Biochemist: The target is the CRISPR type III-B/RAMP module-associated protein Cmr5, from Campylobacterota.

Target sequence: MSKQIDTYIPLAIKAIEALNIANNDGEVAKQFNGYIASFGASMRQAGLLATVLFYANANSKAEKEREKVVTAIEKIIGCSIINNNRVEKSTRAKVENAAVALKLAIRTYKLV

Starting antibody Fv: VH: QVQLVQSGAEVKKPGASVKVSCKASGYTFTILFIHWVRQAPGQGLEYMGWIDPQSGKANYAQKFQGRVTMTRDTSISTVYMEVRRLRSDDTAVYYCATDNPEDDVWGQGTLVTVSS VL: DIVMTQSPSSLSASVGDRVTITCRASQNIYNLLHWYQHEPGKAPKLLIYAGSNRAGGVTSRFSGSGSGTDFTLTISTLQPEDFATYYCLQLGHRRATFGGGTKVDIK

Structural biologist: All the structures and binding effects here are computed, and none has been tested experimentally.

Biochemist: Numbering sequentially along each chain, with H: for heavy, L: for light and no prefix for the target, would the H:p.Asp52Glu variant outcompete the starting design?

Structural biologist: No, it is predicted to lose, so the start remains our working design. Either acid at this CDR-H2 position lies against Ala18 and forms a salt bridge with Lys75. Glutamate's extra length may disturb the fit, since H:Phe33 loses contact with Leu11.

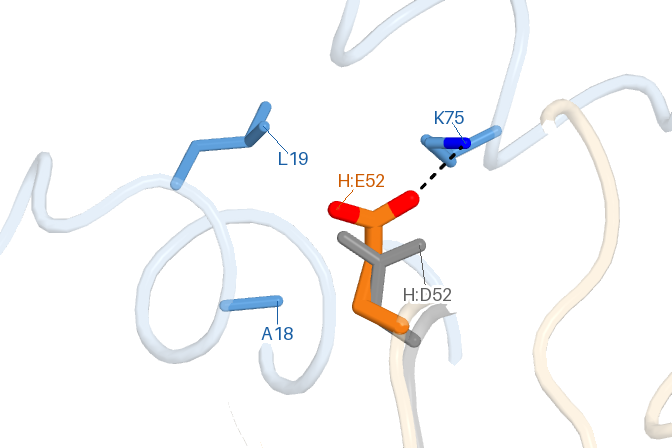
H:p.Asp52Glu, with the old side chain gray, the new one orange, and target Ala18, Leu19 and Lys75 blue. Throughout, dashed lines are the polar contacts of just the one model drawn; the text counts only contacts that most of the models share.

Biochemist: Does H:p.Glu102Thr weaken the interaction?

Structural biologist: No, the modelled interaction is essentially unaffected, and the mutation is left out. This CDR-H3 glutamate only grazes Gln4 and Thr7, and threonine grazes Thr7. A backbone hydrogen bond from H:Ile31 to Lys75 disappears without evident cost.

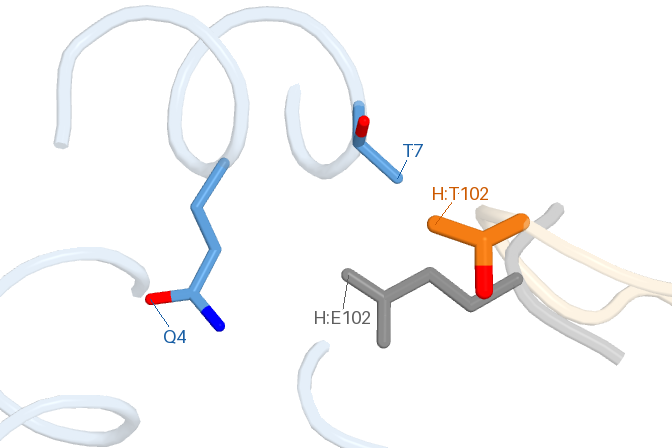
H:p.Glu102Thr beside target Gln4 and Thr7.

Biochemist: How does L:p.Ala50Gly affect affinity?

Structural biologist: It has no discernible effect on predicted affinity, so alanine stays. Removing this CDR-L2 methyl group leaves only a faint contact with Asp6, suggesting that its packing there contributes little.

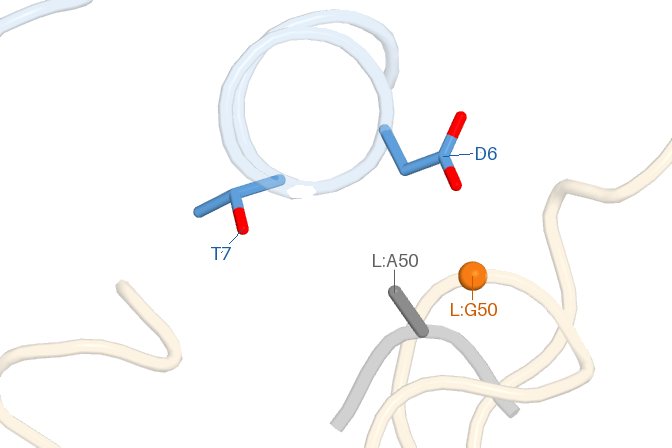
L:p.Ala50Gly beside target Asp6 and Thr7.

Biochemist: With H:p.Ile31Phe and H:p.Pro101Glu together, is binding tightened or loosened?

Structural biologist: Seemingly neither, in the predictions, and the pair is set aside. In CDR-H1, phenylalanine extends the packing from Gly78 and Cys79 to Ser80 but loses the backbone hydrogen bond to Lys75. In CDR-H3, glutamate trades proline's contacts with Thr7 and Leu11 for hydrogen bonds to Gln4 and Tyr8 and a salt bridge with Lys94. Gains and losses may cancel.

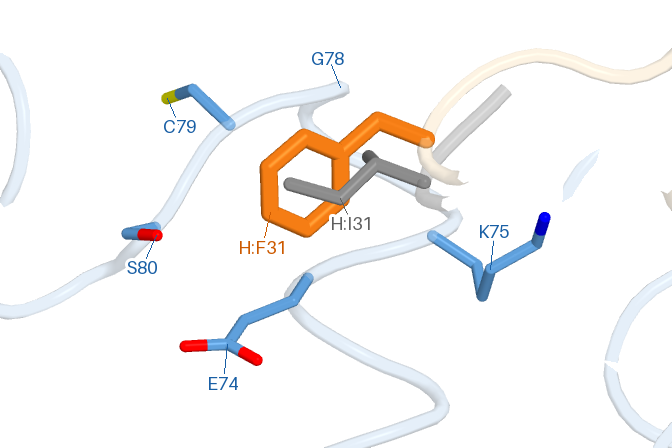
H:p.Ile31Phe near target Lys75, Gly78, Cys79 and Ser80.

Biochemist: Is binding gained or reduced with H:p.Asp99Glu?

Structural biologist: Gained, as computed, and the mutation enters the working design. Both acids at this CDR-H3 position touch Leu11 and pair with Lys14, while H:Gln54 loses its hydrogen bond to Lys75. Those contacts don't explain the gain, though the longer side chain may meet Lys14 more comfortably.

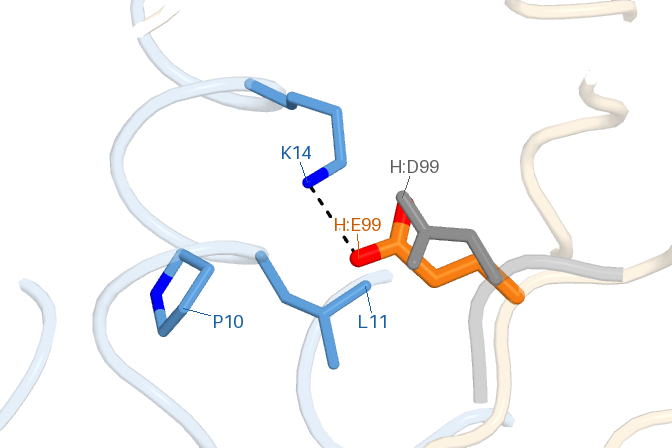
H:p.Asp99Glu near target Pro10, Leu11 and Lys14.

Biochemist: After H:p.Ser55Pro, does the antibody bind more or less avidly?

Structural biologist: Far less avidly, the prediction says, so serine stays. This CDR-H2 serine hydrogen-bonds to the backbone of Ala18, whereas proline merely brushes Ala18 and Leu19. Proline cannot donate a hydrogen bond, and its ring may also distort the loop.

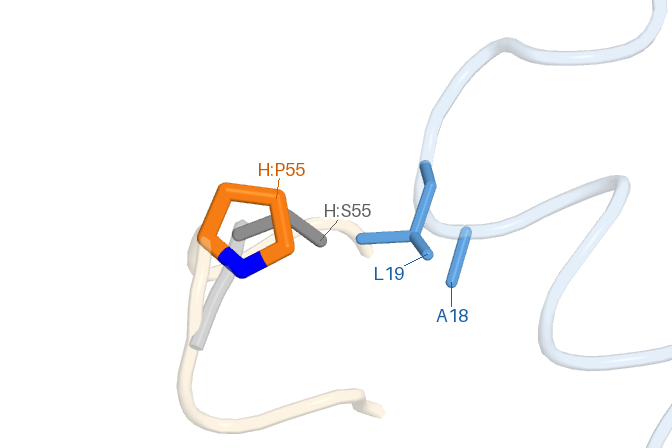
H:p.Ser55Pro beside target Ala18 and Leu19.

Biochemist: Would the H:p.Asp52Val variant outcompete the working design?

Structural biologist: No, it is expected to lose heavily and is dropped. Aspartate touches Ala18 and pairs with Lys75. Valine cannot make that salt bridge, a plausible cause, but the modelled pose is too uncertain to assign new contacts.

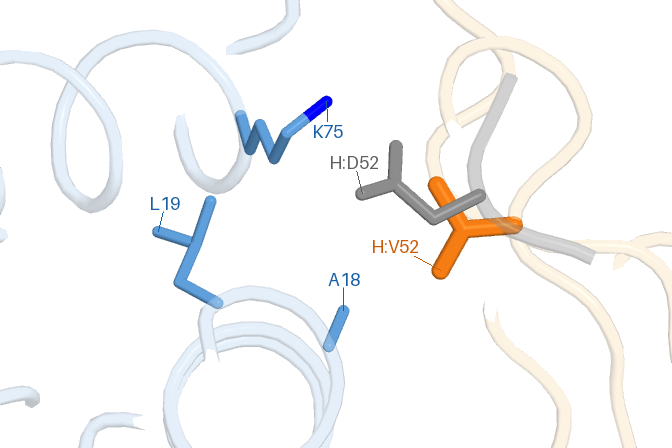
H:p.Asp52Val near target Ala18, Leu19 and Lys75.

Biochemist: Do L:p.Leu32Phe and L:p.Tyr49Thr together weaken the interaction?

Structural biologist: No, the predicted interaction tightens, and both are carried forward. In CDR-L1, leucine rests on Pro10, while the broader phenylalanine covers hydrophobic Ile9 too. The framework threonine keeps tyrosine's contact with Thr7 and adds a hydrogen bond to it. L:Asn53 also gains hydrogen bonds to Thr7 and the Lys3 backbone. This round cannot divide the credit between the mutations.

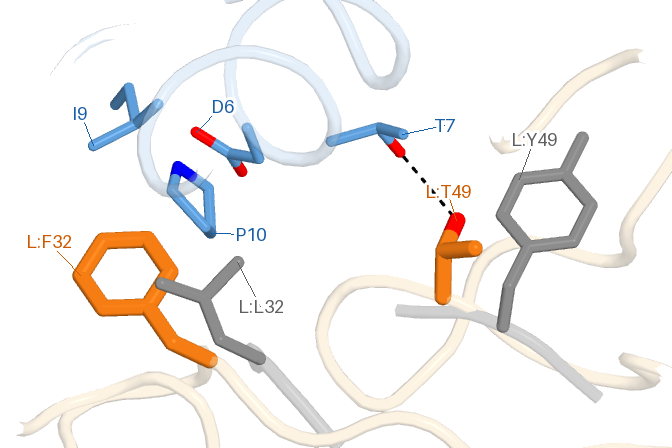
L:p.Leu32Phe and L:p.Tyr49Thr with target Asp6, Thr7, Ile9 and Pro10.

Biochemist: What does H:p.Asn100Leu do to affinity?

Structural biologist: Computed affinity decreases, so asparagine remains. This CDR-H3 residue hardly reaches the target, skimming Gly78 before and Leu11 after. The cost may be indirect: H:Glu99 no longer lies against Lys14, and L:Thr49 and L:Asn53 lose contacts with Thr7.

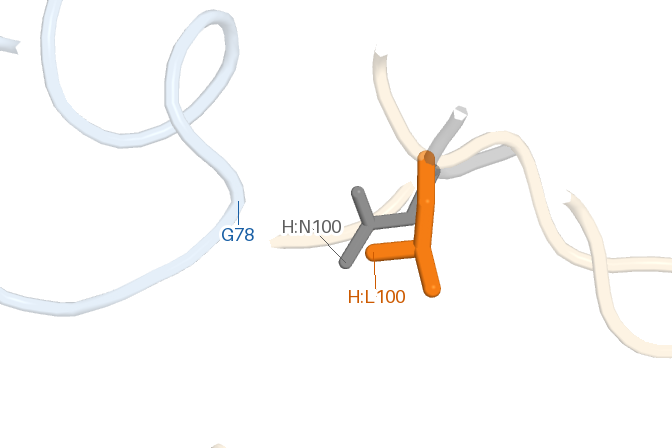
H:p.Asn100Leu near target Gly78.

Biochemist: With H:p.Pro101Gln, is binding tightened or loosened?

Structural biologist: Loosened, by the look of the model, and proline is retained. Its ring sits against Thr7 and Leu11, whereas glutamine lies against Tyr8. The hydrogen bonds from H:Asn59 to Glu17 and L:Thr49 to Thr7 also go. Glutamine may give up proline's packing without the compensating salt bridge that glutamate makes here.

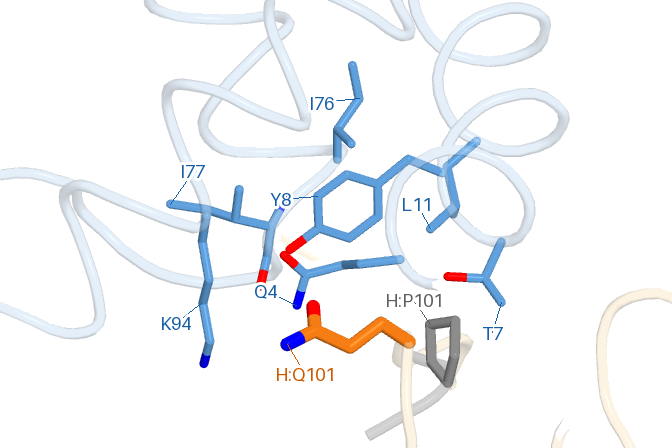
H:p.Pro101Gln among target Thr7, Tyr8, Leu11 and Lys94.

Biochemist: Is binding gained or reduced with L:p.Phe32Asn?

Structural biologist: Predicted binding is reduced, so phenylalanine stays. Asparagine keeps Pro10 but loses Ile9, and L:Thr49 lets go of Thr7. A small polar side chain seems a poor match for this hydrophobic patch.

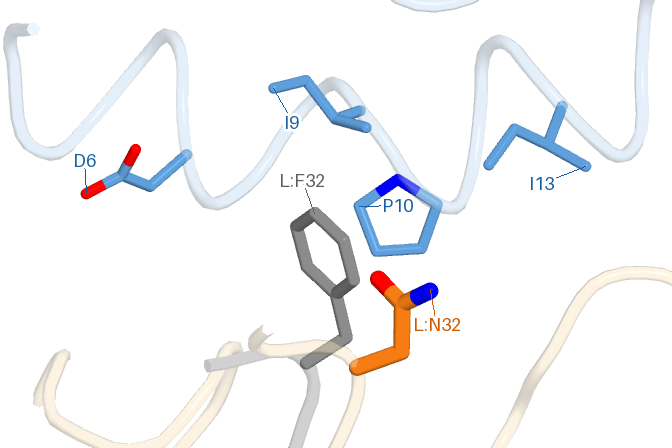
L:p.Phe32Asn near target Asp6, Ile9, Pro10 and Ile13.

Biochemist: After L:p.Asn31Ser, does the antibody bind more or less avidly?

Structural biologist: More avidly, as modelled, and serine joins the working design. This CDR-L1 asparagine hydrogen-bonds to Asp6, which serine scarcely reaches. However, L:Phe32 now meets Asp6, L:Ala50 meets Thr7, and H:Pro101 meets Ile77. The smaller residue may let the surfaces settle together, outweighing the lost bond.

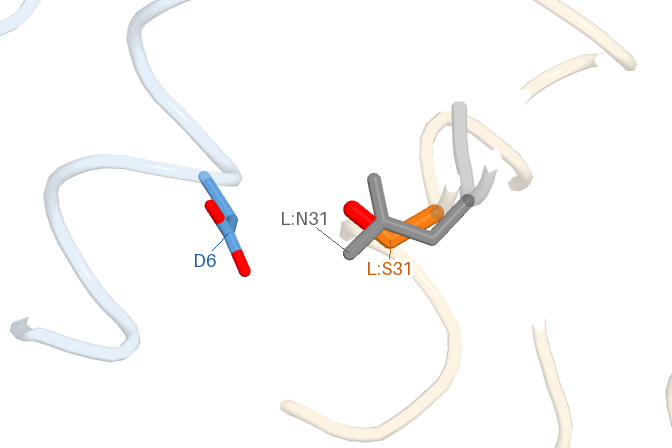
L:p.Asn31Ser beside target Asp6.

Biochemist: Would the H:p.Gln54Ser variant outcompete the working design?

Structural biologist: Plausibly not; they are predicted to be evenly matched, and glutamine stays. Serine preserves this CDR-H2 hydrogen bond to Lys75 without glutamine's packing against the lysine, so that packing appears dispensable.

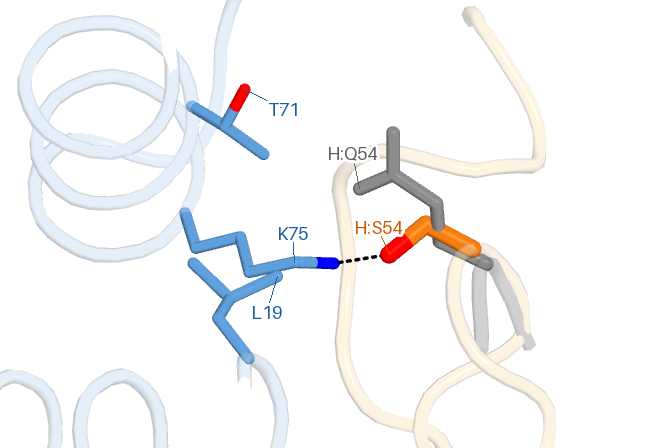
H:p.Gln54Ser near target Leu19, Thr71 and Lys75.

Biochemist: Does combining H:p.Asp52Asn with L:p.Asn53Ser weaken the interaction?

Structural biologist: Yes, it greatly weakens the computed interaction, and neither is kept. Neutral H:Asn52 replaces the salt bridge to Lys75 with a hydrogen bond, and H:Gln54 loses its hold on that lysine. In CDR-L2, serine gives up the hydrogen bonds to Lys3 and Thr7 and only brushes Lys3. Either mutation, or both, could be responsible.

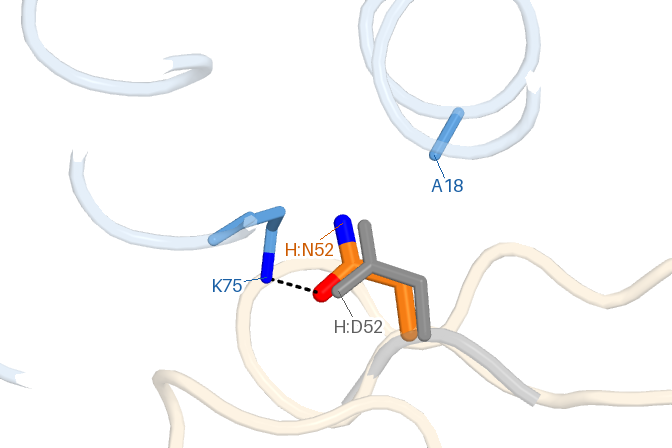
H:p.Asp52Asn beside target Ala18 and Lys75.

Biochemist: What is the effect of L:p.Leu91Trp on affinity?

Structural biologist: Predicted affinity falls sharply, so leucine remains. This CDR-L3 leucine contacts Pro10, and tryptophan reaches Lys14 as well. But H:Glu99 loses its packing against Lys14, as do L:Thr49 and L:Ala50 against Thr7. The bulky ring probably crowds its neighbours out of position.

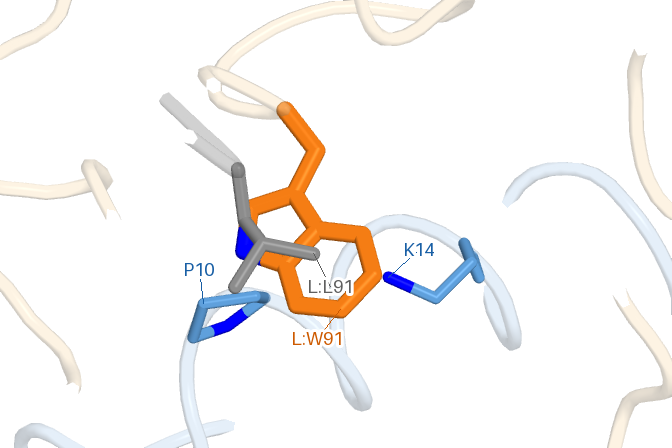
L:p.Leu91Trp beside target Pro10 and Lys14.

Biochemist: With H:p.Glu99Leu, is binding tightened or loosened?

Structural biologist: Greatly loosened, in the model, so glutamate stays. It touches Leu11 and forms a salt bridge with Lys14, whereas leucine makes no lasting target contact. Since aspartate also makes that bridge, negative charge appears to be the main requirement here.

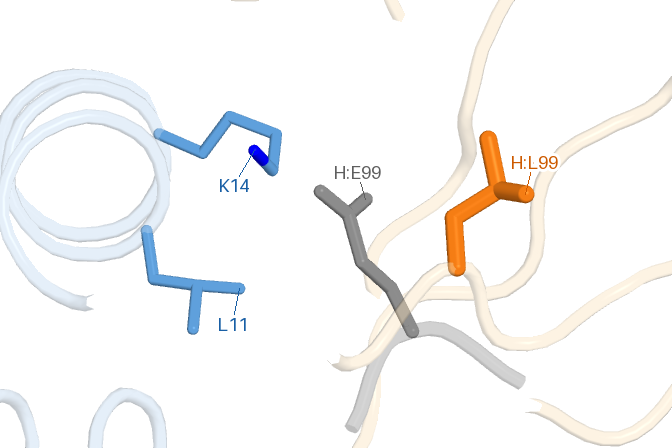
H:p.Glu99Leu near target Leu11 and Lys14.

Biochemist: Which design comes out best overall?

Structural biologist: The one carrying H:p.Asp99Glu, L:p.Asn31Ser, L:p.Leu32Phe and L:p.Tyr49Thr. It is predicted to bind far better than the start, with a confidently modelled interface.

Its sequence: VH: QVQLVQSGAEVKKPGASVKVSCKASGYTFTILFIHWVRQAPGQGLEYMGWIDPQSGKANYAQKFQGRVTMTRDTSISTVYMEVRRLRSDDTAVYYCATENPEDDVWGQGTLVTVSS VL: DIVMTQSPSSLSASVGDRVTITCRASQNIYSFLHWYQHEPGKAPKLLITAGSNRAGGVTSRFSGSGSGTDFTLTISTLQPEDFATYYCLQLGHRRATFGGGTKVDIK

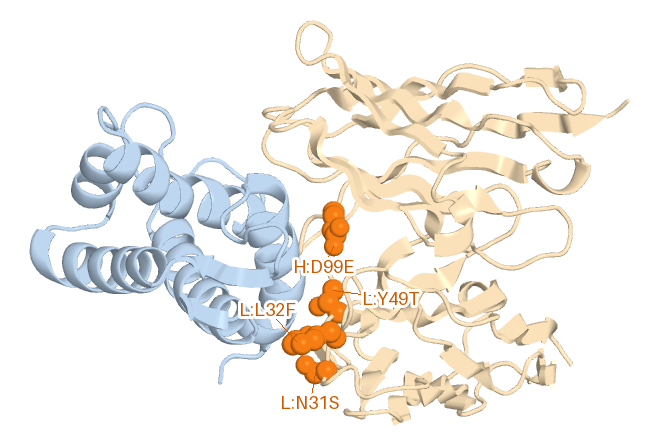
The final complex, with the target pale blue, the binder pale orange, and side chains that differ from the start as orange spheres.

Biochemist: So what does this target want from a binder?

Structural biologist: The predictions favor acids facing its helical lysines, each with a suitable reach: H:Glu99 for Lys14 and the shorter H:Asp52 for Lys75. Around them, the aromatic H:Phe33 and H:Trp50 cover the helix from Leu11 to Ala18, though no round varies either. Hydrogen bonding is favored from H:Ser55 to the Ala18 backbone, while glutamine or serine serves at H:54.

On the light chain, they favor hydrophobic L:Phe32 over Ile9 and Pro10, small L:Ser31 beside it, and moderately sized L:Leu91 against Pro10. Polar L:Thr49 and L:Asn53 engage Thr7, although their individual contributions are unresolved.

They argue against removing either acid's charge, placing proline at H:55, or adding tryptophan's bulk at L:91. Leucine at H:100, glutamine at H:101 and asparagine at L:32 are also disfavored, and each costs contacts elsewhere in the interface.